How does an antibody grip a surface where greasy and charged side chains lie side by side? Our target is the eukaryotic small ribosomal subunit protein uS10, and its site mixes valines and isoleucines with lysines, arginine and glutamates across strands, a helix and loops. Covering them means shedding water, and charges need partners in return. All structures and binding effects here are computed, not measured.

The target: MSQVAKDQKEQQIPSTVHRIRITLTSRNVRNLEKVCSDLVNRAKDKQLRVKGPVRLPTKILKITTRKTPNGEGSKTWETYEMRIHKRLIDLHSPSEIVKQITSIHIEPGVEVEVTIAQ

The starting Fv: VH: EVQLVESGGGLVQPGGSLRLSCAASGFTVSDYSIHWVRQAPGKGLEWVGALRVSGNPYYNSNLKSRFTISRDTSKNTVYLQMNSLRAEDTAVYYCARTGAGYGLGPLAYWGQGTLVTVSS VL: DIQMTQSPSSLSASVGDRVTITCRASESILQLLSWYQQKPGKAPKLLIYNAITLQSGVPSRFSGSGSGTDFTLTISSLQPEDFATYYCKQSLGNIRTFGQGTKVEIK

Binder residues carry HC or LC, for heavy or light chain, and unmarked residues are the target's. Numbering is sequential along each chain. Each candidate is built on, and compared with, the best design so far, the parent.

We begin with HC G101->I/LC N50->W. The glycine grazes H105 and I106, and the asparagine grazes K99, T102 and S103. The prediction is a much worse binder. No reliable pose emerges, so crowding by the larger side chains is only a guess.

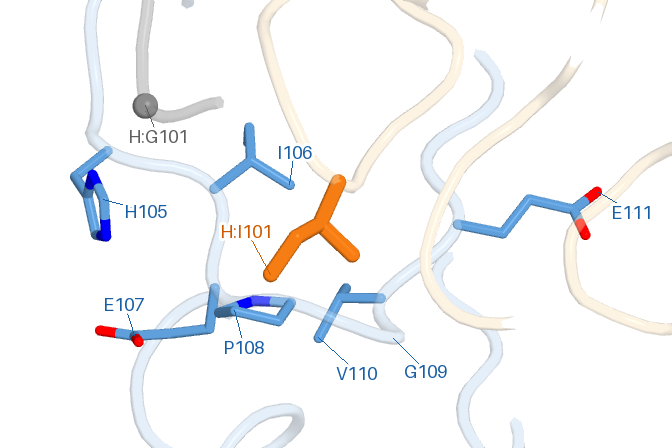
HC G101->I on the parent's pose near H105 and I106, with old side chains gray, new ones orange and target residues blue. Only one of the repeated predictions is pictured each time, with dashes for its possible hydrogen bonds; the description keeps to bonds found in a majority of the models.

Next is HC G101->S/LC L30->Y, where the leucine rests against H18, I20, V98 and I116. Carrying these, the binder is expected to hold far more weakly than the parent. Its placement is uncertain; perhaps tyrosine fits poorly in that largely hydrophobic patch.

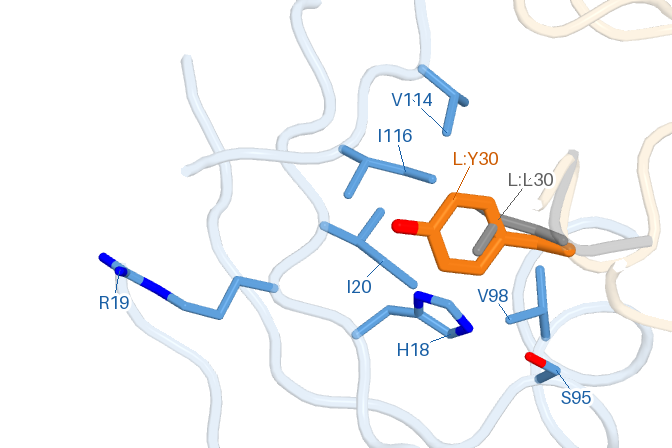
LC L30->Y on the parent's pose, among H18, I20, V98 and I116.

In HC R52->N/LC T53->N, the arginine lies against E111 and the threonine brushes S103. The pair is strongly unfavorable for predicted binding. There is no dependable pose, though removing a positive charge beside a glutamate is a plausible cost.

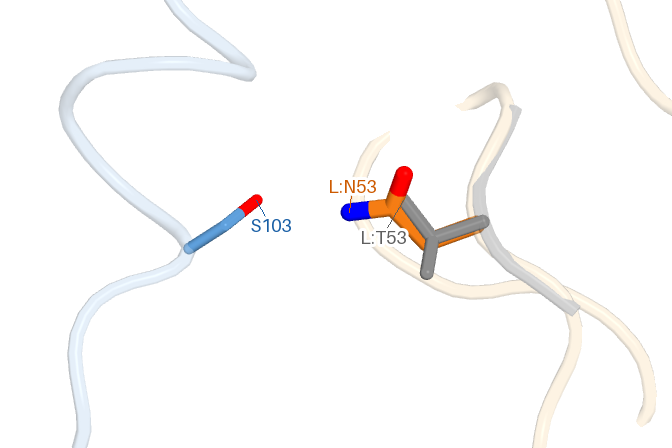
LC T53->N on the parent's pose, beside S103.

Now take LC Q31->E/LC L92->F. The glutamine leans on K99, and the leucine on V114, T115 and I116. This is probably a much worse binder, with no convincing pose. Glutamate near lysine looks attractive, but the ring may overfill the space along the strand.

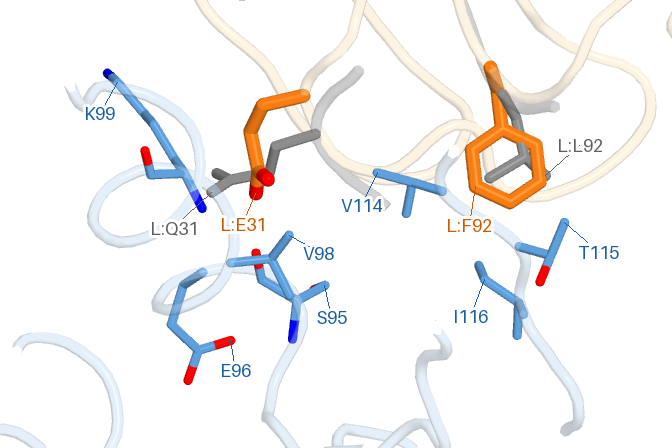
LC Q31->E/LC L92->F, with K99, V114, T115 and I116.

HC Y102->F/HC L104->I alters the third heavy-chain loop. The tyrosine has no lasting target contact, while the leucine meets T102, I106 and V112. The modelled interaction is stronger, and this becomes the parent. Isoleucine keeps T102 and V112 and trades I106 for V114, while phenylalanine makes no lasting contact either. Earlier branching may suit the valine surface, although the phenylalanine could contribute by shaping the loop.

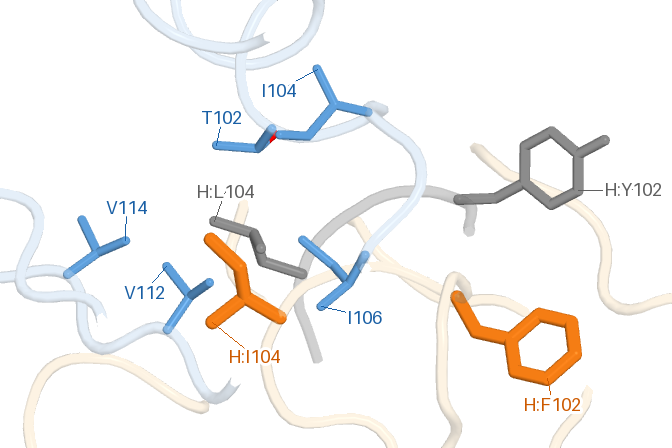
HC Y102->F/HC L104->I, with T102, I106, V112 and V114.

HC G101->H/LC G93->F replaces glycines whose backbones hydrogen-bond in this parent to those of I106 and V114, respectively. The change is predicted to be very unfavorable. The binder sits differently: phenylalanine keeps the V114 bond and adds packing on S95, V114 and I116, but histidine loses the I106 bond and merely brushes I84. The original arrangement may not accommodate both rings.

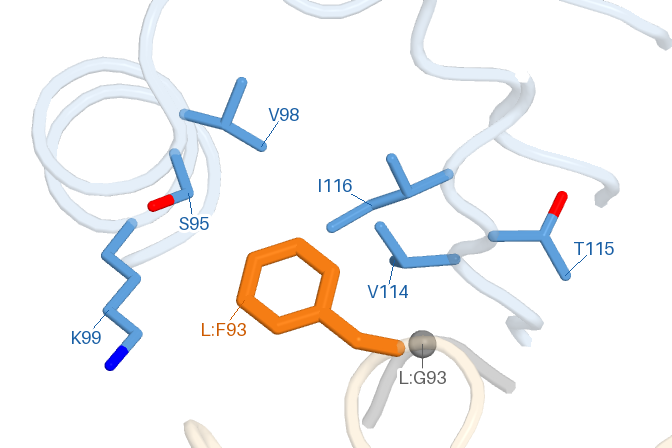
LC G93->F near S95, V114 and I116, with the old binder laid onto the new pose.

Consider HC D31->F/HC S54->F/HC G101->A. The aspartate forms a salt bridge with R27 and touches G109, the serine has a backbone hydrogen bond with K59, and the glycine bonds to I106. We probably have a far worse binder. No pose is trustworthy, but exchanging polar groups for rings near basic residues could be costly.

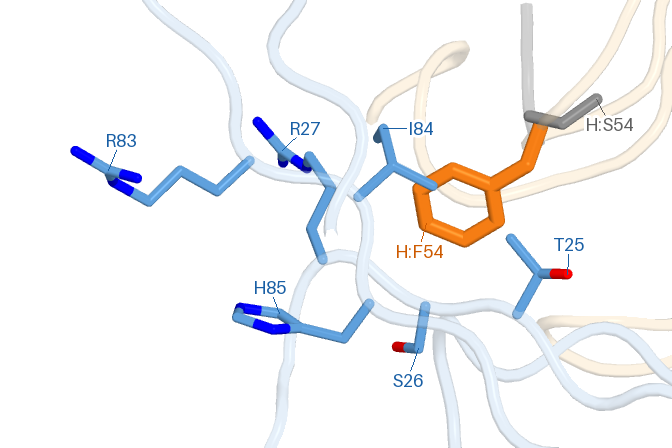
HC S54->F on the parent's pose, near T25, R27 and I84.

In HC T28->D/LC L32->W, the threonine skims R27 and the leucine covers V114. The computed interaction roughly matches the parent's, so the parent stays. Aspartate forms a salt bridge with R27, HC S30 also settles against R27, and tryptophan covers T102 as well as V114. However, LC Q31 loses its hydrogen bond to the K99 backbone and LC N94 its packing on E113. Gains and losses may cancel.

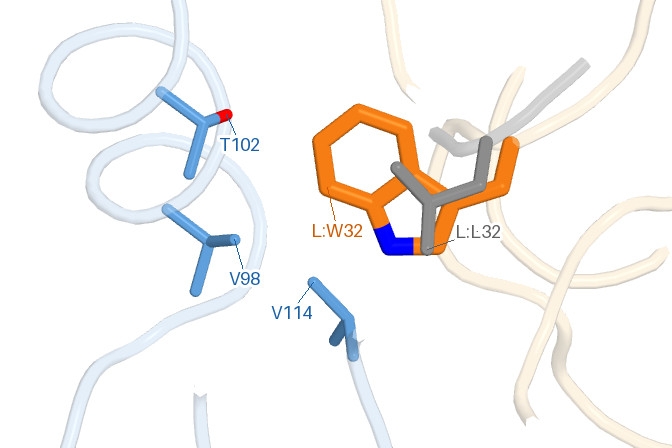
LC L32->W, with V98, T102 and V114.

HC R52->F/LC L92->V replaces the arginine, here salt-bridged to E111, and the leucine spanning V114 to I116. This is unfavorable for predicted binding. Phenylalanine still touches E111 but cannot pair with its charge, and valine reaches only I116. Either loss could account for the decline.

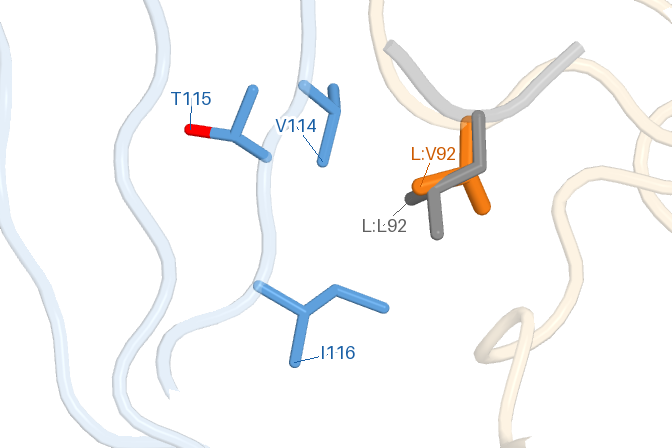
LC L92->V, with V114, T115 and I116.

LC L32->N/LC L92->V changes two leucines that both contact V114. The likely result is a much worse binder. No clear pose is found; a polar amide and a shorter side chain may leave V114 poorly covered.

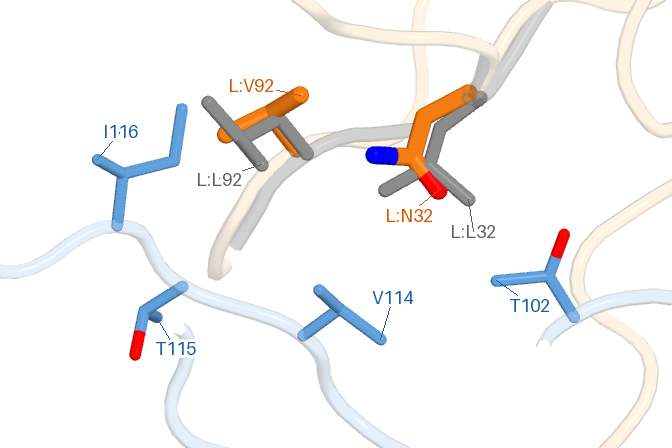
LC L32->N/LC L92->V on the parent's pose, near T102, V114 and I116.

With HC R52->Q/HC G103->D/LC L30->V, we replace the E111 salt-bridge partner, a glycine grazing T102 and I106, and the leucine in the I20 patch. The expected interaction is far weaker than the parent's. Without a credible pose, the suspects are a lost charge pair, a carboxylate near hydrophobic surface and thinner packing.

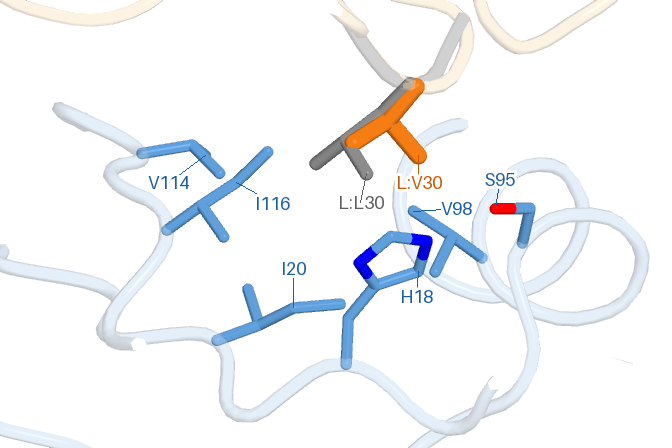
LC L30->V on the parent's pose, among H18, I20, V98 and I116.

In HC G101->V/LC N94->R, the glycine bonds to the I106 backbone, and the asparagine touches and hydrogen-bonds to E113. The pair is about neutral for predicted binding and is not kept. Arginine makes a salt bridge with E113. Valine only skims I104 and I106, but HC A100 takes over the I106 backbone bond, and HC D31 and HC V53 gain contacts with G109. So glycine is not indispensable at HC 101, perhaps because its neighbors can compensate.

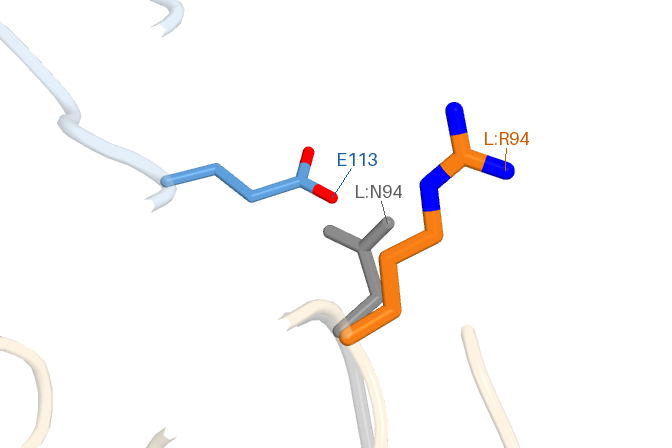
LC N94->R, beside E113.

HC F102->Y/HC I104->L/LC L30->F undoes the earlier loop replacements and changes the leucine that touches H18, I20, V98 and I116. The phenylalanine has no lasting contact; the isoleucine meets T102, V112 and V114. This is probably a much worse binder. Tyrosine grazes I106, the restored leucine misses V114, and LC F30 trades I20 for S95. HC T73 gains M82, while LC N94 loses packing on E113. Poorer hydrophobic fit is a reasonable inference, but the ring's share cannot be separated from the reversal's.

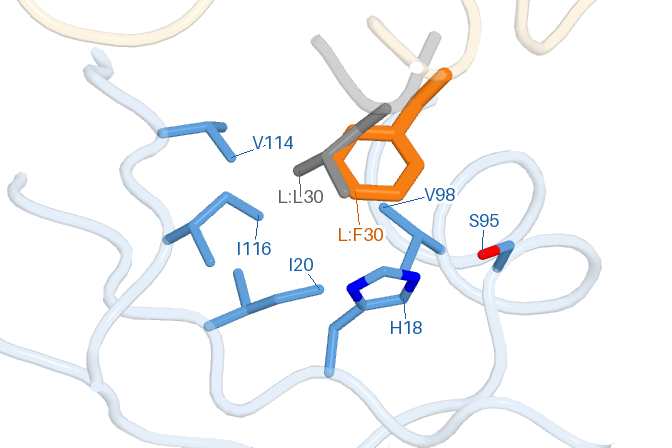
LC L30->F, with H18, I20, S95, V98 and I116.

Then comes HC S33->Q/LC S28->G/LC G93->A. The heavy-chain serine hydrogen-bonds to E111, the light-chain serine brushes H18 and I116, and the glycine pairs with the V114 backbone. Carrying these, the binder is predicted to attach far more weakly. No firm pose tells us why, though these close hydrogen bonds may leave little room for growth.

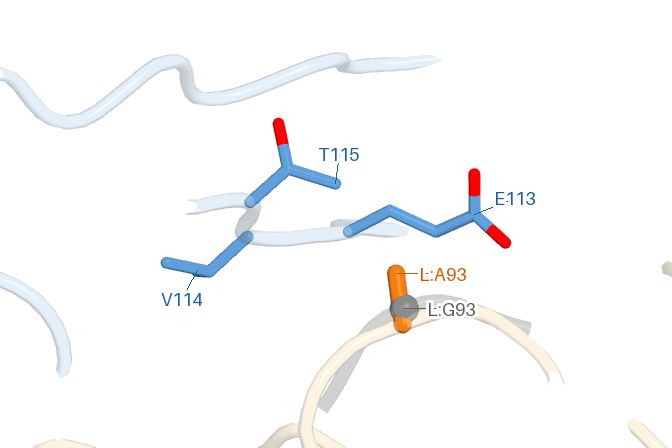
LC G93->A, with E113, V114 and T115.

In HC S54->D/HC N56->S/LC I52->D, both heavy-chain residues hydrogen-bond with K59, and the isoleucine only grazes K99. The set is favorable for predicted binding and becomes the parent. HC D54 keeps the backbone bond with K59 and adds a salt bridge to K86. LC D52 packs against K99 and pairs with its charge, while HC S56 only brushes K59. The new charge pairs plausibly outweigh the lost hydrogen bond, though no replacement is tested alone.

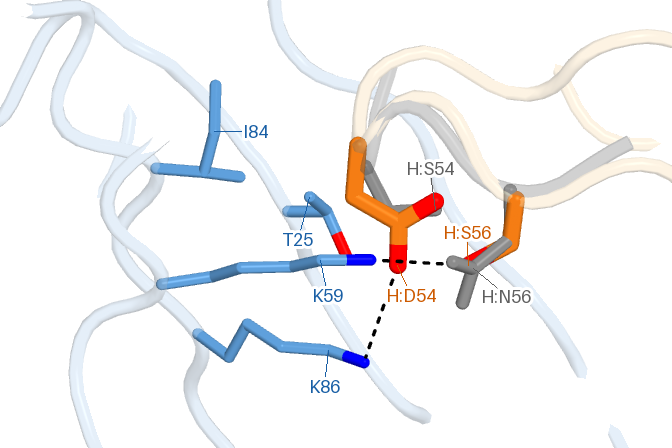
HC S54->D/HC N56->S, with T25, K59, I84 and K86.

That is our best design, carrying HC S54->D/HC N56->S/HC Y102->F/HC L104->I/LC I52->D. It is predicted to bind far better than the start, with moderate confidence in the modelled interface.

Its sequence: VH: EVQLVESGGGLVQPGGSLRLSCAASGFTVSDYSIHWVRQAPGKGLEWVGALRVDGSPYYNSNLKSRFTISRDTSKNTVYLQMNSLRAEDTAVYYCARTGAGFGIGPLAYWGQGTLVTVSS VL: DIQMTQSPSSLSASVGDRVTITCRASESILQLLSWYQQKPGKAPKLLIYNADTLQSGVPSRFSGSGSGTDFTLTISSLQPEDFATYYCKQSLGNIRTFGQGTKVEIK

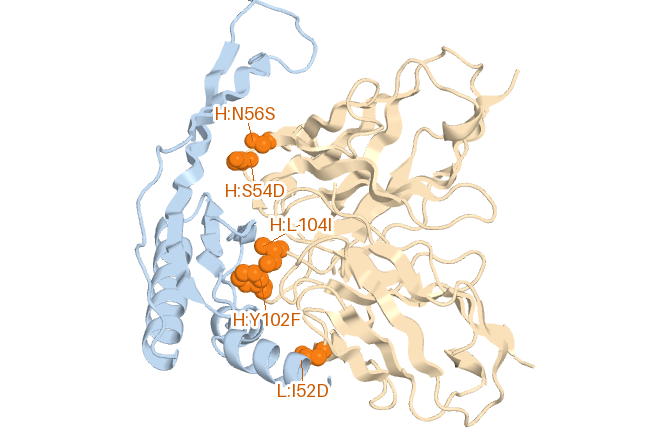
The whole final complex, with the target pale blue, the binder pale orange and side chains that differ from the start as orange spheres.

So what does this target want? The predictions favor medium-sized aliphatic side chains on its hydrophobic surface: leucine at LC 30 against I20, V98 and I116, leucines at LC 32 and LC 92 over V114, and isoleucine at HC 104 against V112 and V114. Tryptophan appears tolerable at LC 32, without a net gain.

Around that core, they favor matched charges: aspartates at HC 31, HC 54 and LC 52 for R27, K86 and K99, and arginine at HC 52 for E111. Hydrogen bonds complete the grip, from HC S33 and HC V53 to E111, LC N94 to E113, and LC G93 to the V114 backbone.

They argue against rings or valine at LC 30 and LC 92, enlarging LC G93, and removing the partners of E111, and they show that an added salt bridge need not bring an overall gain. Since every candidate combines replacements, these preferences for individual positions remain inferences.